Residue-by-residue changes in a minibinder against a DUF7480 domain-containing protein

The target is a DUF7480 domain-containing protein from the bacterial genus Mixta; the sequence shown may be only one domain of it. The site combines exposed strands, which offer nonpolar, hydroxyl-bearing and acidic side chains, with neighbouring loops that offer many backbone polar groups. The binder is a 94-residue helical minibinder. Every structure, contact and binding effect described here was computed from structure-based predictions, and none was measured.

Target sequence: MNWIRLIYLTVSLVGLTACESSILDIYPANVITVGENVCVLIAAEENEFLNGIQIVEAGQEKEAWRKYFDYQTTKDPIRLYPDRCVPDFGYAWQTGKAYSFLTETFYRDKEKVGGRNFTATFTLYRVDGKLMATRI

Starting binder sequence: SLREQVLEKIEKIEEDLETLKEIRKELPDDEEIQLLADIMYVKLMPQKSILELLYNPKNPSLRSYRDVFARYYKVRREFFAFLALVKRRRKERQ

In silico complex, binder last:
């Protein structure tokens, strides 16, 4: 009796967690600083390439800064790596501001289709002259 | 339809962003409100961008309505908490 009840309860809990799987389109990105540069990092996979980025600065009436490519026609797509910054194409960062960085990727792989989306939301500031970024 | 639901959610975020702009103008000297408004802006705007991509996809990225909608509701709950703070600050100024 007692061990049967314990097995029933544990099986029920395992069954519930097994049913929680879903397809994720949106993944977290990390942000660090390297000297005076803002560096967004994503857990890029093999044959994962950049489709575009969007950068939003907090403040009135500023639209997102965007850089996009055409994944179907781009001959030399930018490959992404887990240990390299996502390119920001010379975006002019300002300290004392909050930012959102959206990275959209695509695969060029026979077994993987589509792509992923990564977001980092952070503040950019200085402490004792050193550039710092903190996720929010 | 799911497409109609995406469009409705985009419109709701646009309304939220306009409300945010009004609050920033109403309470310009409240440093806490201004900081929190900046935080809400950078949370709402990317959510709007993601919904726009789901509504009119421009790339091969797979889109999960379930994941995108869950994130939408999470961000809006945070926005409503922010609005509750603003309501309290308005009463304190009366």
């Amino acid at each position: 009796m007692n061990w049967i009840r314990l097995i029933y309860l544990t099986v029920s809990l395992v069954g519930l967690t097994a049913c929680e799987s879903s397809i994720l389109d949106i993944y977290p990105a990390n942000v660090i600083t390297v000297g005076e540069n803002v560096c967004v990092l994503i857990a890029a996979e093999e044959n994962e390439f950049l489709n575009g980025i969007q950068i939003v600065e907090a403040g009135q009436e500023k639209e997102a800064w965007r850089k996009y490519f055409d994944y179907q026609t781009t001959k030399d797509p930018i490959r992404l790596y887990p240990d390299r910054c996502v390119p920001d194409f010379g975006y002019a960062w300002q300290t004392g501001k909050a930012y959102s960085f959206l990275t959209e990727t695509f695969y060029r792989d026979k077994e993987k289709v589509g792509g992923r989306n990564f977001t980092a939301t952070f503040t950019l500031y200085r402490v004792d002259g050193k550039l710092m970024a903190t996720r929010i | 339809s799911l497409r109609e639901q995406v469009l409705e959610k985009i419109e709701k975020i646009e309304e939220d962003l306009e409300t945010l702009k009004e609050i920033r103008k109403e309470l310009p000297d409240d440093e806490e409100i201004q900081l929190l408004a900046d935080i809400m802006y950078v949370k709402l705007m990317p959510q709007k961008s993601i919904l726009e991509l789901l509504y009119n996809p421009k790339n091969p990225s797979l889109r999960s309505y379930r994941d995108v909608f869950a994130r939408y509701y999470k961000v809006r709950r945070e926005f409503f908490a922010f609005l509750a703070l603003v309501k309290r600050r308005r009463k304190e100024r009366q």

On the target, the strand part of the site includes Ile26, Gln54, Val56, Ala98, Tyr99, Ser100, Leu102, Glu104, Asn117, Thr119 and Thr121. The loop part includes Glu20 to Leu24, Ala58 to Glu61, and Ile136. In the starting model, binder helix 2 lay along the strands, while the following loop and the start of helix 3 approached the target's loops. This design was the first reference.

1. The first variant carried p.Leu53Lys, in helix 2. The replacement is predicted to be advantageous, and it became the reference. Leu53 had packed against target Glu104. Lys53 kept that packing and added a salt bridge to Glu104 and a hydrogen bond to Tyr68. Binder Arg63 also gained a salt bridge with Asp25 and a side-chain hydrogen bond to the backbone of Val113. A positive charge probably suits acidic Glu104 better than a nonpolar side chain does.

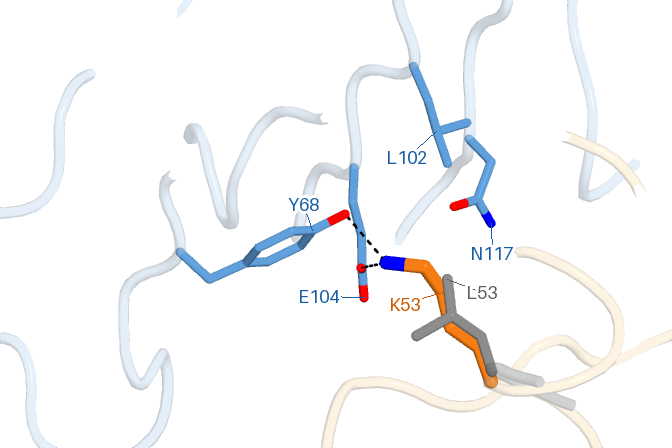
Close-up of p.Leu53Lys, with the old side chain in gray, the new one in orange and target residues Tyr68, Leu102, Glu104 and Asn117 in blue. Here and below, any dashes link polar atoms that lie close in one sampled model; the text follows the consensus of the predictions, so the two can differ.

2. Next came p.Val42Ala, also in helix 2. The modelled interface deteriorated severely, so the Lys53 design stayed the reference. Val42 had packed on target Ala58, Ala98 and Tyr99. The model gave no reliable placement for Ala42, so its new contacts cannot be read. The smaller side chain probably covers too little of this nonpolar patch.

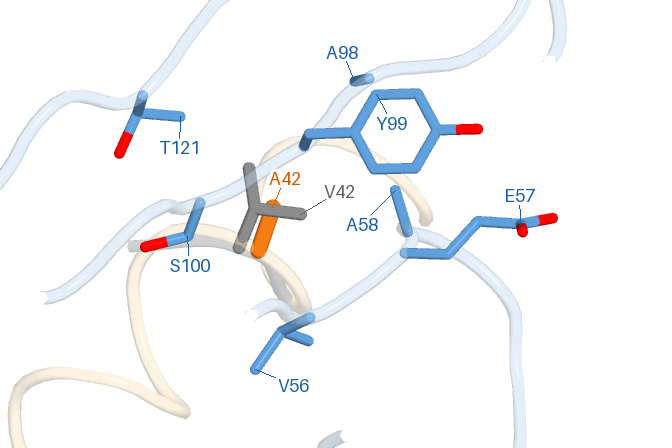
Close-up of p.Val42Ala, with target residues Val56, Glu57, Ala58, Ala98, Tyr99, Ser100 and Thr121.

3. The third variant tested p.Lys53Ala. This replacement is predicted to be damaging, and the reference was unchanged. Ala53 made no steady contact with the target, so the salt bridge and packing with Glu104 and the hydrogen bond to Tyr68 all disappeared. Arg63 also lost its hydrogen bond to the Val113 backbone. Alanine has neither the charge nor the length to replace lysine here, which probably accounts for the loss.

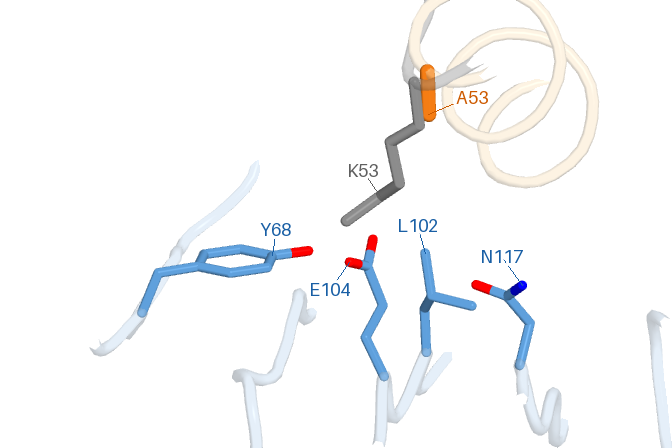
Close-up of p.Lys53Ala, with target residues Tyr68, Leu102, Glu104 and Asn117.

4. In helix 2, p.Ala37Ile followed. It is predicted to be tolerated, with almost no change against the reference, which was retained. Neither Ala37 nor Ile37 made a steady target contact. The salt bridge between Arg63 and target Asp25 was absent from this model, yet the prediction hardly moved. Position 37 probably lies too far from the target for side-chain size to matter much.

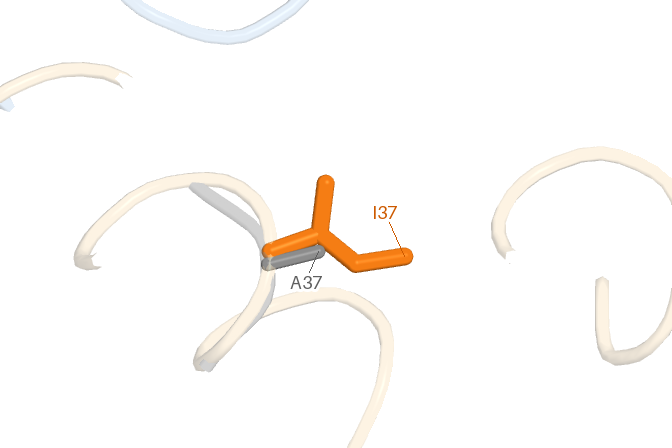
Close-up of p.Ala37Ile, with the old binder laid onto the new pose and no target residue close enough to be drawn.

5. Three replacements were combined here: p.Lys53Leu in helix 2, and p.Arg63Asn and p.Arg71Ser in helix 3. Together they are predicted to be highly damaging, and the reference held. Leu53 kept only the packing on Glu104. Arg63 had bonded to Asp25 through both its backbone and its charge, and to the Val113 backbone through its side chain; Asn63 merely came near Ser22 and Ile23. Ser71 lost Arg71's packing on Ile26. The binder also shifted, losing Pro60's packing on Gly114 and Ser64's backbone hydrogen bond to Asp25. Removing positive charge near acidic residues may have contributed, but the shares cannot be separated.

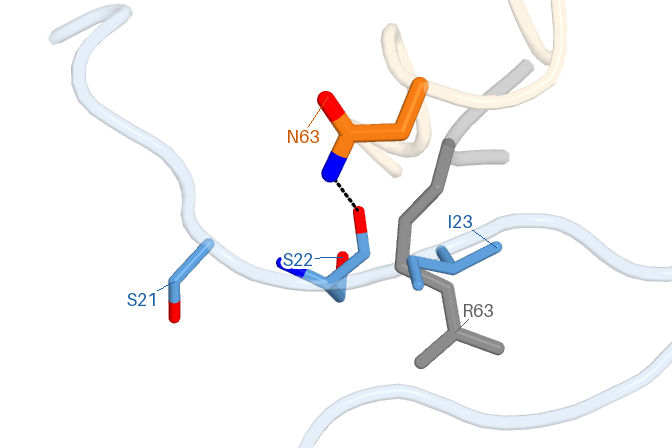
Close-up of p.Arg63Asn, with the old binder laid onto the new pose and target residues Ser21, Ser22 and Ile23.

6. This variant joined p.Ile39Asn and p.Pro46His in helix 2 with p.Ser64His in helix 3. The modelled interface deteriorated greatly, and the reference was kept. In the reference, Ile39 packed on target Ile136, Pro46 packed on Ser100, and the backbone of Ser64 bonded to Asp25. None of the new side chains had a dependable modelled position. Polar Asn39 is probably a poor match for nonpolar Ile136, although the combined result does not identify the main cause.

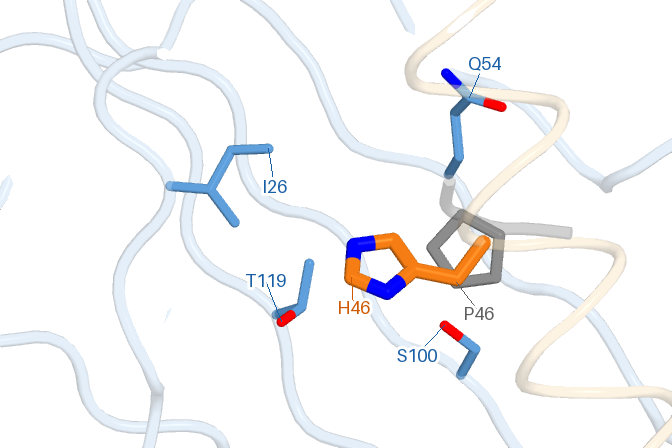
Close-up of p.Pro46His, with target residues Ile26, Gln54, Ser100 and Thr119.

7. Three helix 3 replacements came next: p.Arg63Lys, p.Ser64Asp and p.Asp67Ile. The combination is predicted to be strongly damaging, leaving the reference in place. Lys63 only approached Glu20, without Arg63's bonds to Asp25 and Val113. Asp64 packed on Ser22 and formed side-chain hydrogen bonds to Ser22 and the Ile23 backbone, whereas Ile67 lost Asp67's packing on Leu24. The pose shifted: Lys53 and Leu54 now packed on Leu24, but Lys53 lost Tyr68, and Pro60 lost Tyr71 and Gly114. Lysine keeps arginine's positive charge, so charge at position 63 alone does not explain the result.

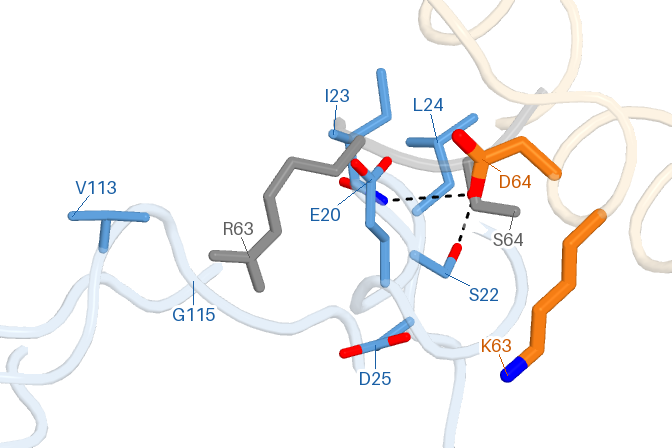
Close-up of p.Ser64Asp and p.Arg63Lys, with target residues Glu20, Ser22, Ile23, Leu24, Asp25, Val113 and Gly115.

8. Helix 2 was altered again with p.Asp38Met. This replacement is predicted to be very damaging, so the reference did not change. Both Asp38 and Met38 packed on target Ala58. Val42 even gained packing on Thr121, while Arg63 lost its bond to the Val113 backbone. These contacts do not account for so large a drop; loss of the aspartate's negative charge is one possible reason.

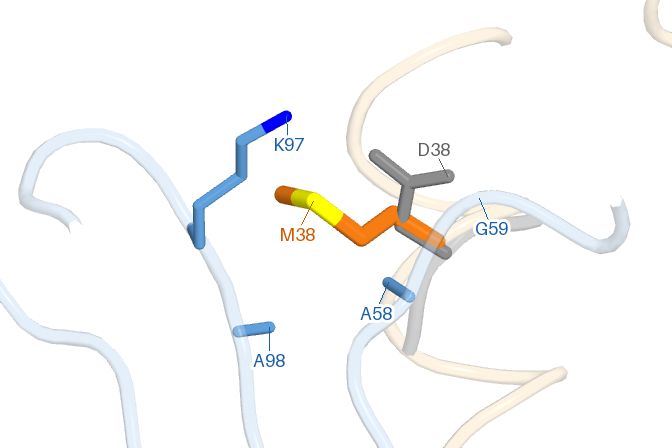
Close-up of p.Asp38Met, with target residues Ala58, Gly59, Lys97 and Ala98.

9. Position 42 was revisited with p.Val42Met. The modelled interface was much worse than that of the reference, which was retained. Valine's packing on Ala58, Ala98 and Tyr99 was again replaced by a side chain without a trustworthy placement. Methionine is nonpolar but longer than valine. With alanine also disfavoured, the likely constraint is size as well as polarity.

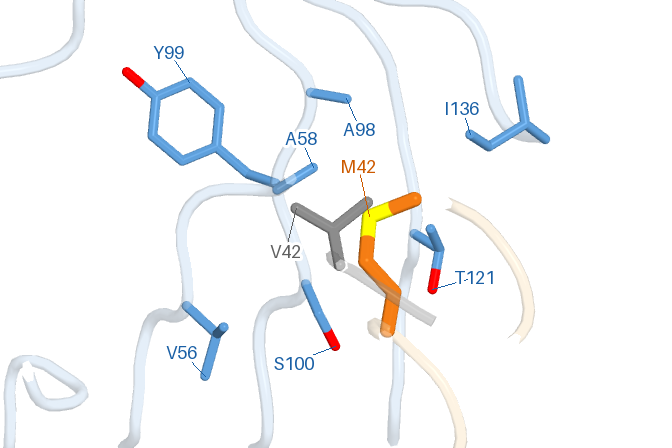
Close-up of p.Val42Met, with target residues Val56, Ala58, Ala98, Tyr99, Ser100, Thr121 and Ile136.

10. In the loop after helix 2, the replacement was p.Lys58Gln. It is predicted to be severely damaging, and the reference remained the same. Lys58 had only skirted target Tyr71, and Gln58 only skirted Ser22, so direct contacts say little. The binder shifted, however, costing Lys53 its hydrogen bond to Tyr68 and Pro60 its packing on Tyr71 and Gly114. Losing lysine's positive charge may have contributed, but the contacts do not establish this.

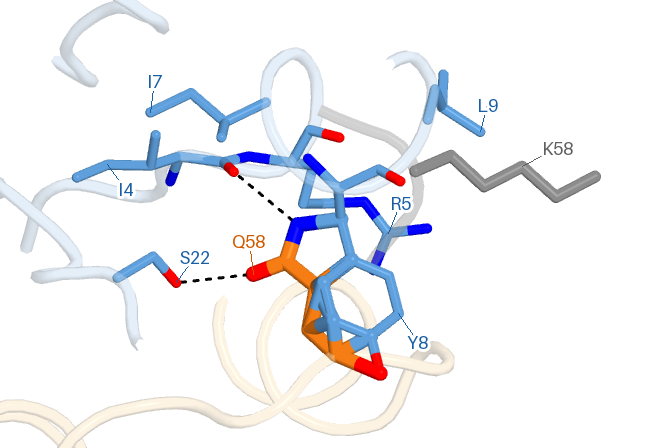
Close-up of p.Lys58Gln, with the old binder laid onto the new pose and target residues Ile4, Arg5, Ile7, Tyr8, Leu9 and Ser22.

11. Helix 1 was tested through p.Arg24Lys. The replacement is predicted to be tolerated, with essentially no difference from the reference, which stayed in use. Arg24 lay at the margin near target Gly59, and Lys24 lay similarly near Gln60. Binder Asp67 came close to the like-charged Asp25, without a clear predicted penalty. Retention of positive charge at this lightly engaged position probably explains the small effect.

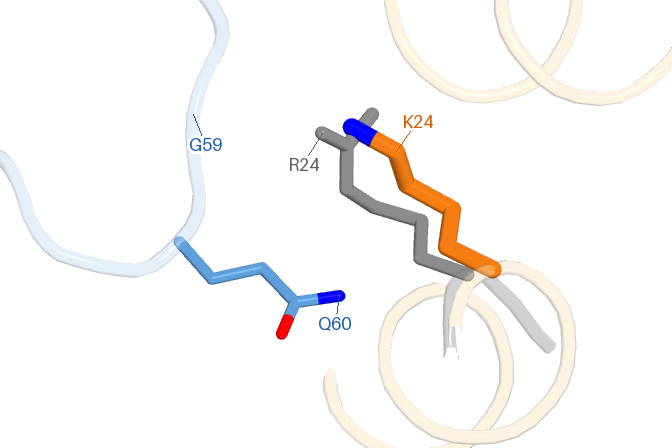
Close-up of p.Arg24Lys, with target residues Gly59 and Gln60.

12. Another combined variant carried p.Met40Asn and p.Ser49Thr in helix 2 and p.Pro57Met in the following loop. Together they are predicted to be advantageous, and this design became the new reference. Position 40 had no steady target contact before or after. Thr49 kept serine's hydrogen bond to Gln54 and added packing on Gln54 and Leu102. Met57, unlike Pro57, packed on Ser22, Ile23 and Leu24. As the pose shifted, Leu54 reached Leu24, and Asn59 packed on Ser21 and formed a backbone-to-backbone hydrogen bond with Ser22. Contacts from Lys53 to Tyr68 and from Pro60 to Tyr71 and Gly114 were lost. Added nonpolar surface probably helped, but no single replacement can be credited.

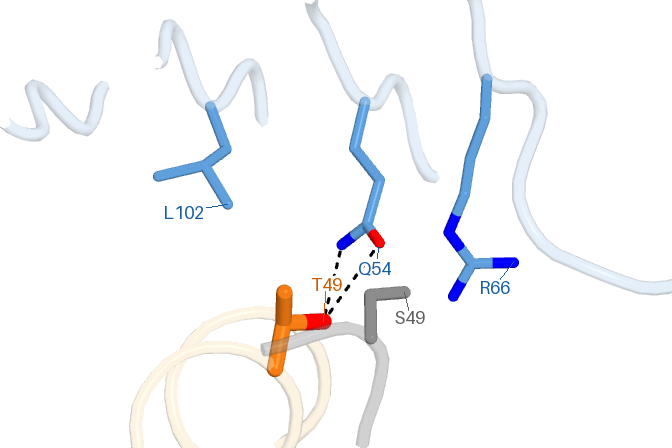
Close-up of p.Ser49Thr, with target residues Gln54, Arg66 and Leu102.

13. The loop then received p.Asn59Thr, p.Pro60Tyr and p.Ser61Phe. The modelled interface deteriorated, and the reference from the preceding variant was kept. Asn59's side-chain bond to the Glu20 backbone and its backbone bond to Ser22 disappeared; Thr59 retained only packing on Ser21. Tyr60 found no steady partner. Phe61 packed on Ile23 but lost both of Ser61's hydrogen bonds to the Ser22 backbone, one from its own backbone and one from its side chain. Met57 also lost Ser22 and Ile23. The larger aromatic side chains probably did not compensate for the missing polar contacts.

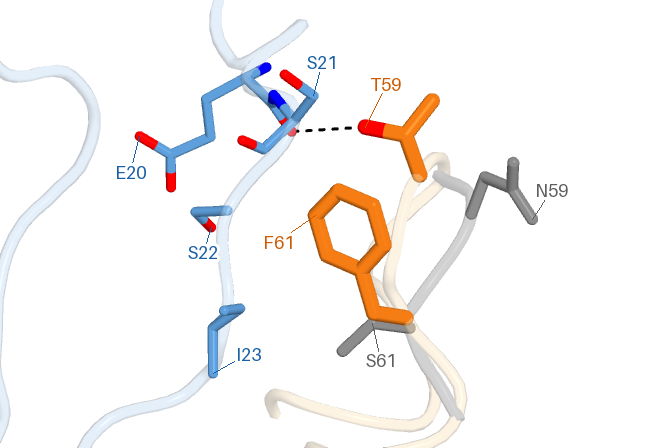
Close-up of p.Asn59Thr and p.Ser61Phe, with the old binder laid onto the new pose and target residues Glu20, Ser21, Ser22 and Ile23.

14. In helix 3, p.Val86Ala was examined. It is predicted to be tolerated, about level with the reference, which was not replaced. Neither side chain made a steady contact with the target. Tyr41 gained a side-chain hydrogen bond to the Lys62 backbone, without a clear predicted benefit. Distance from the interface probably makes the reduction in size unimportant for binding.

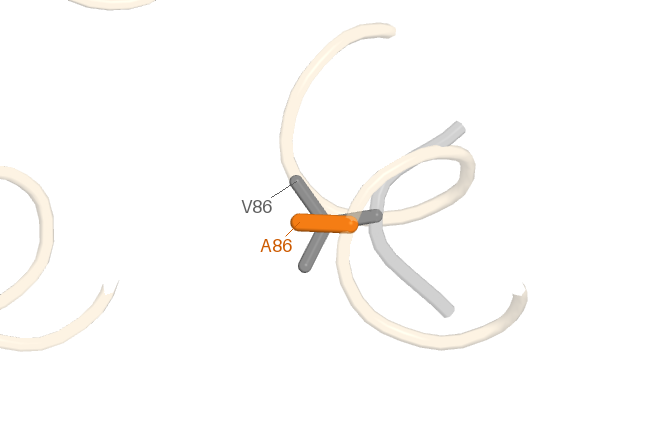
Close-up of p.Val86Ala, with no target residue close enough to be drawn.

15. Helix 2 next carried p.Asp38Pro. This is predicted to be highly damaging, and the reference was retained. Asp38's packing on Ala58 gave way to slight proximity to Ala58 and Ala98, and Leu54 lost its packing on Leu24. Proline, like the methionine tried earlier, lacks aspartate's negative charge, so loss of that charge remains a plausible, unproven reason.

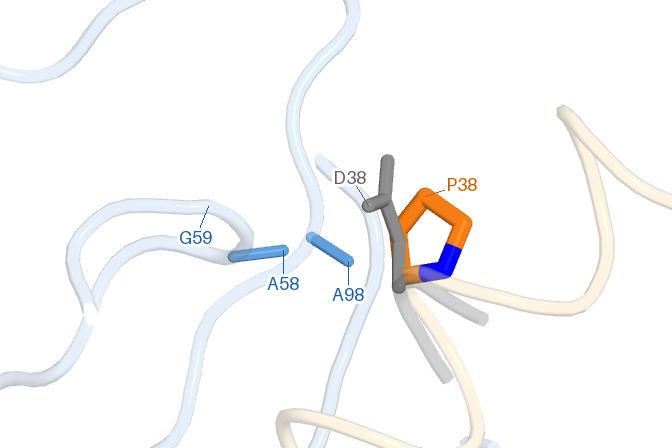
Close-up of p.Asp38Pro, with target residues Ala58, Gly59 and Ala98.

16. This variant combined p.Asp38Asn in helix 2, p.Met57Lys in the loop and p.Arg63Glu in helix 3. The modelled interface deteriorated sharply, so the reference stood. Asn38 still packed on Ala58. Lys57 preserved methionine's packing and added a side-chain hydrogen bond to the Ile23 backbone. Gains also appeared from Val42 to Thr121, from the Lys58 backbone to Ser22, and from the Arg71 side chain to the Ile26 backbone. Glu63, however, lost Arg63's salt bridge with Asp25. Its negative charge is probably unwelcome near that acidic residue, though the combination leaves the cause unresolved.

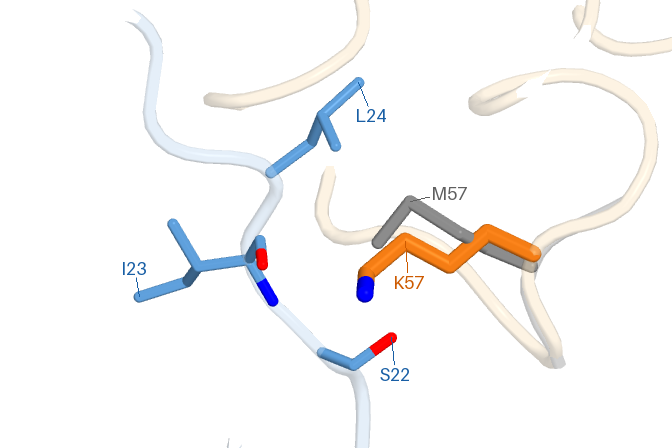
Close-up of p.Met57Lys, with target residues Ser22, Ile23 and Leu24.

17. Here p.Tyr41His and p.Lys53Arg in helix 2 were joined by p.Ser61Pro in the loop. The set is predicted to be damaging, and the reference was unchanged. His41 exchanged tyrosine's packing on Val56 for packing on Gly59 and a side-chain hydrogen bond to its backbone, while keeping Ala58. Arg53 maintained the salt bridge with Glu104 and also engaged Tyr68. Val42 gained Ser100 and Thr121, and Ile50 gained Asn117. Pro61 lost serine's hydrogen bonds to Ser22; nearby, Met57 lost Ser22, and Asn59 lost Ser21 and Ser22. Loss of polar loop contacts may outweigh the gains, but the replacements were not separated.

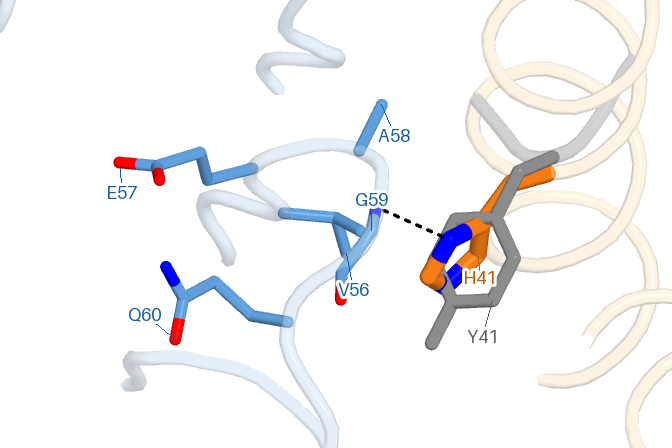
Close-up of p.Tyr41His, with target residues Val56, Glu57, Ala58, Gly59 and Gln60.

18. The last variant introduced p.Pro46Leu in helix 2. The replacement is predicted to be advantageous, and it became the reference. Pro46 had packed on Ser100; Leu46 kept that contact and extended to Thr119. Lys43 also packed on Ile136, and Lys53 gained a hydrogen bond to Asn117, while Thr49 lost its packing on Leu102. Leucine's larger nonpolar side chain probably covers more of this strand surface.

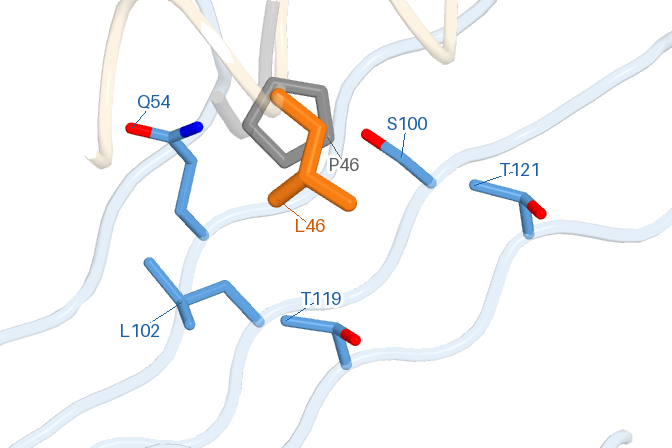
Close-up of p.Pro46Leu, with target residues Gln54, Ser100, Leu102, Thr119 and Thr121.

The overall best design was therefore the last reference, carrying Asn40, Leu46, Thr49, Lys53 and Met57. It is predicted to be far better than the starting design, with a confidently modelled interface.

Final binder sequence: SLREQVLEKIEKIEEDLETLKEIRKELPDDEEIQLLADINYVKLMLQKTILEKLYNMKNPSLRSYRDVFARYYKVRREFFAFLALVKRRRKERQ

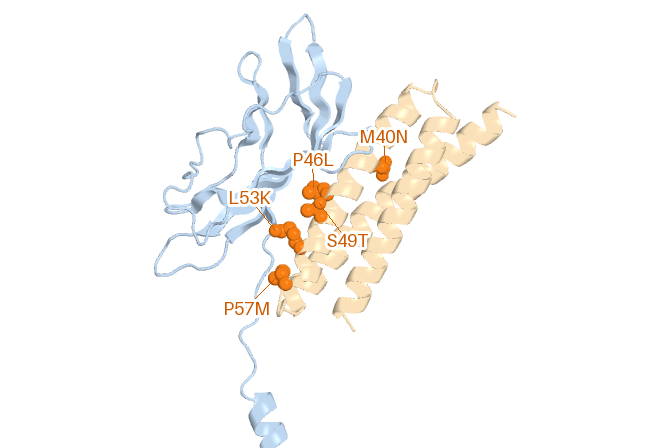
The whole final complex, with the target in pale blue, the binder in pale orange and the side chains that differ from the start shown as orange spheres.

For this target, the predictions favor a helix 2 that matches the strands closely. Position 42 calls for valine against Ala58, Ala98 and Tyr99; both smaller alanine and longer methionine were strongly disfavoured. Position 46 favors leucine over proline, beside Ser100 and Thr119. Position 53 favors lysine, whose charge suits Glu104, over leucine or alanine; arginine kept the charge pairing but was tested only in a combination. Aspartate is preferred at position 38, although its contacts do not fully explain why.

The loop appears to need both nonpolar and polar contacts. Met57 covers Ser22, Ile23 and Leu24, while Asn59 and Ser61 bond with the Glu20 to Ser22 segment. Their replacements were tested only in combinations, so the individual preferences remain tentative. Lys58 is better supported, since glutamine alone was strongly disfavoured. Arg63 also seems worth keeping near Asp25, but its replacements were never isolated either. Positions 24, 37 and 86 tolerated the single replacements tried. The predictions advise against changing Val42's size, removing the positive charge at position 53, or giving up the loop's polar contacts for bulk.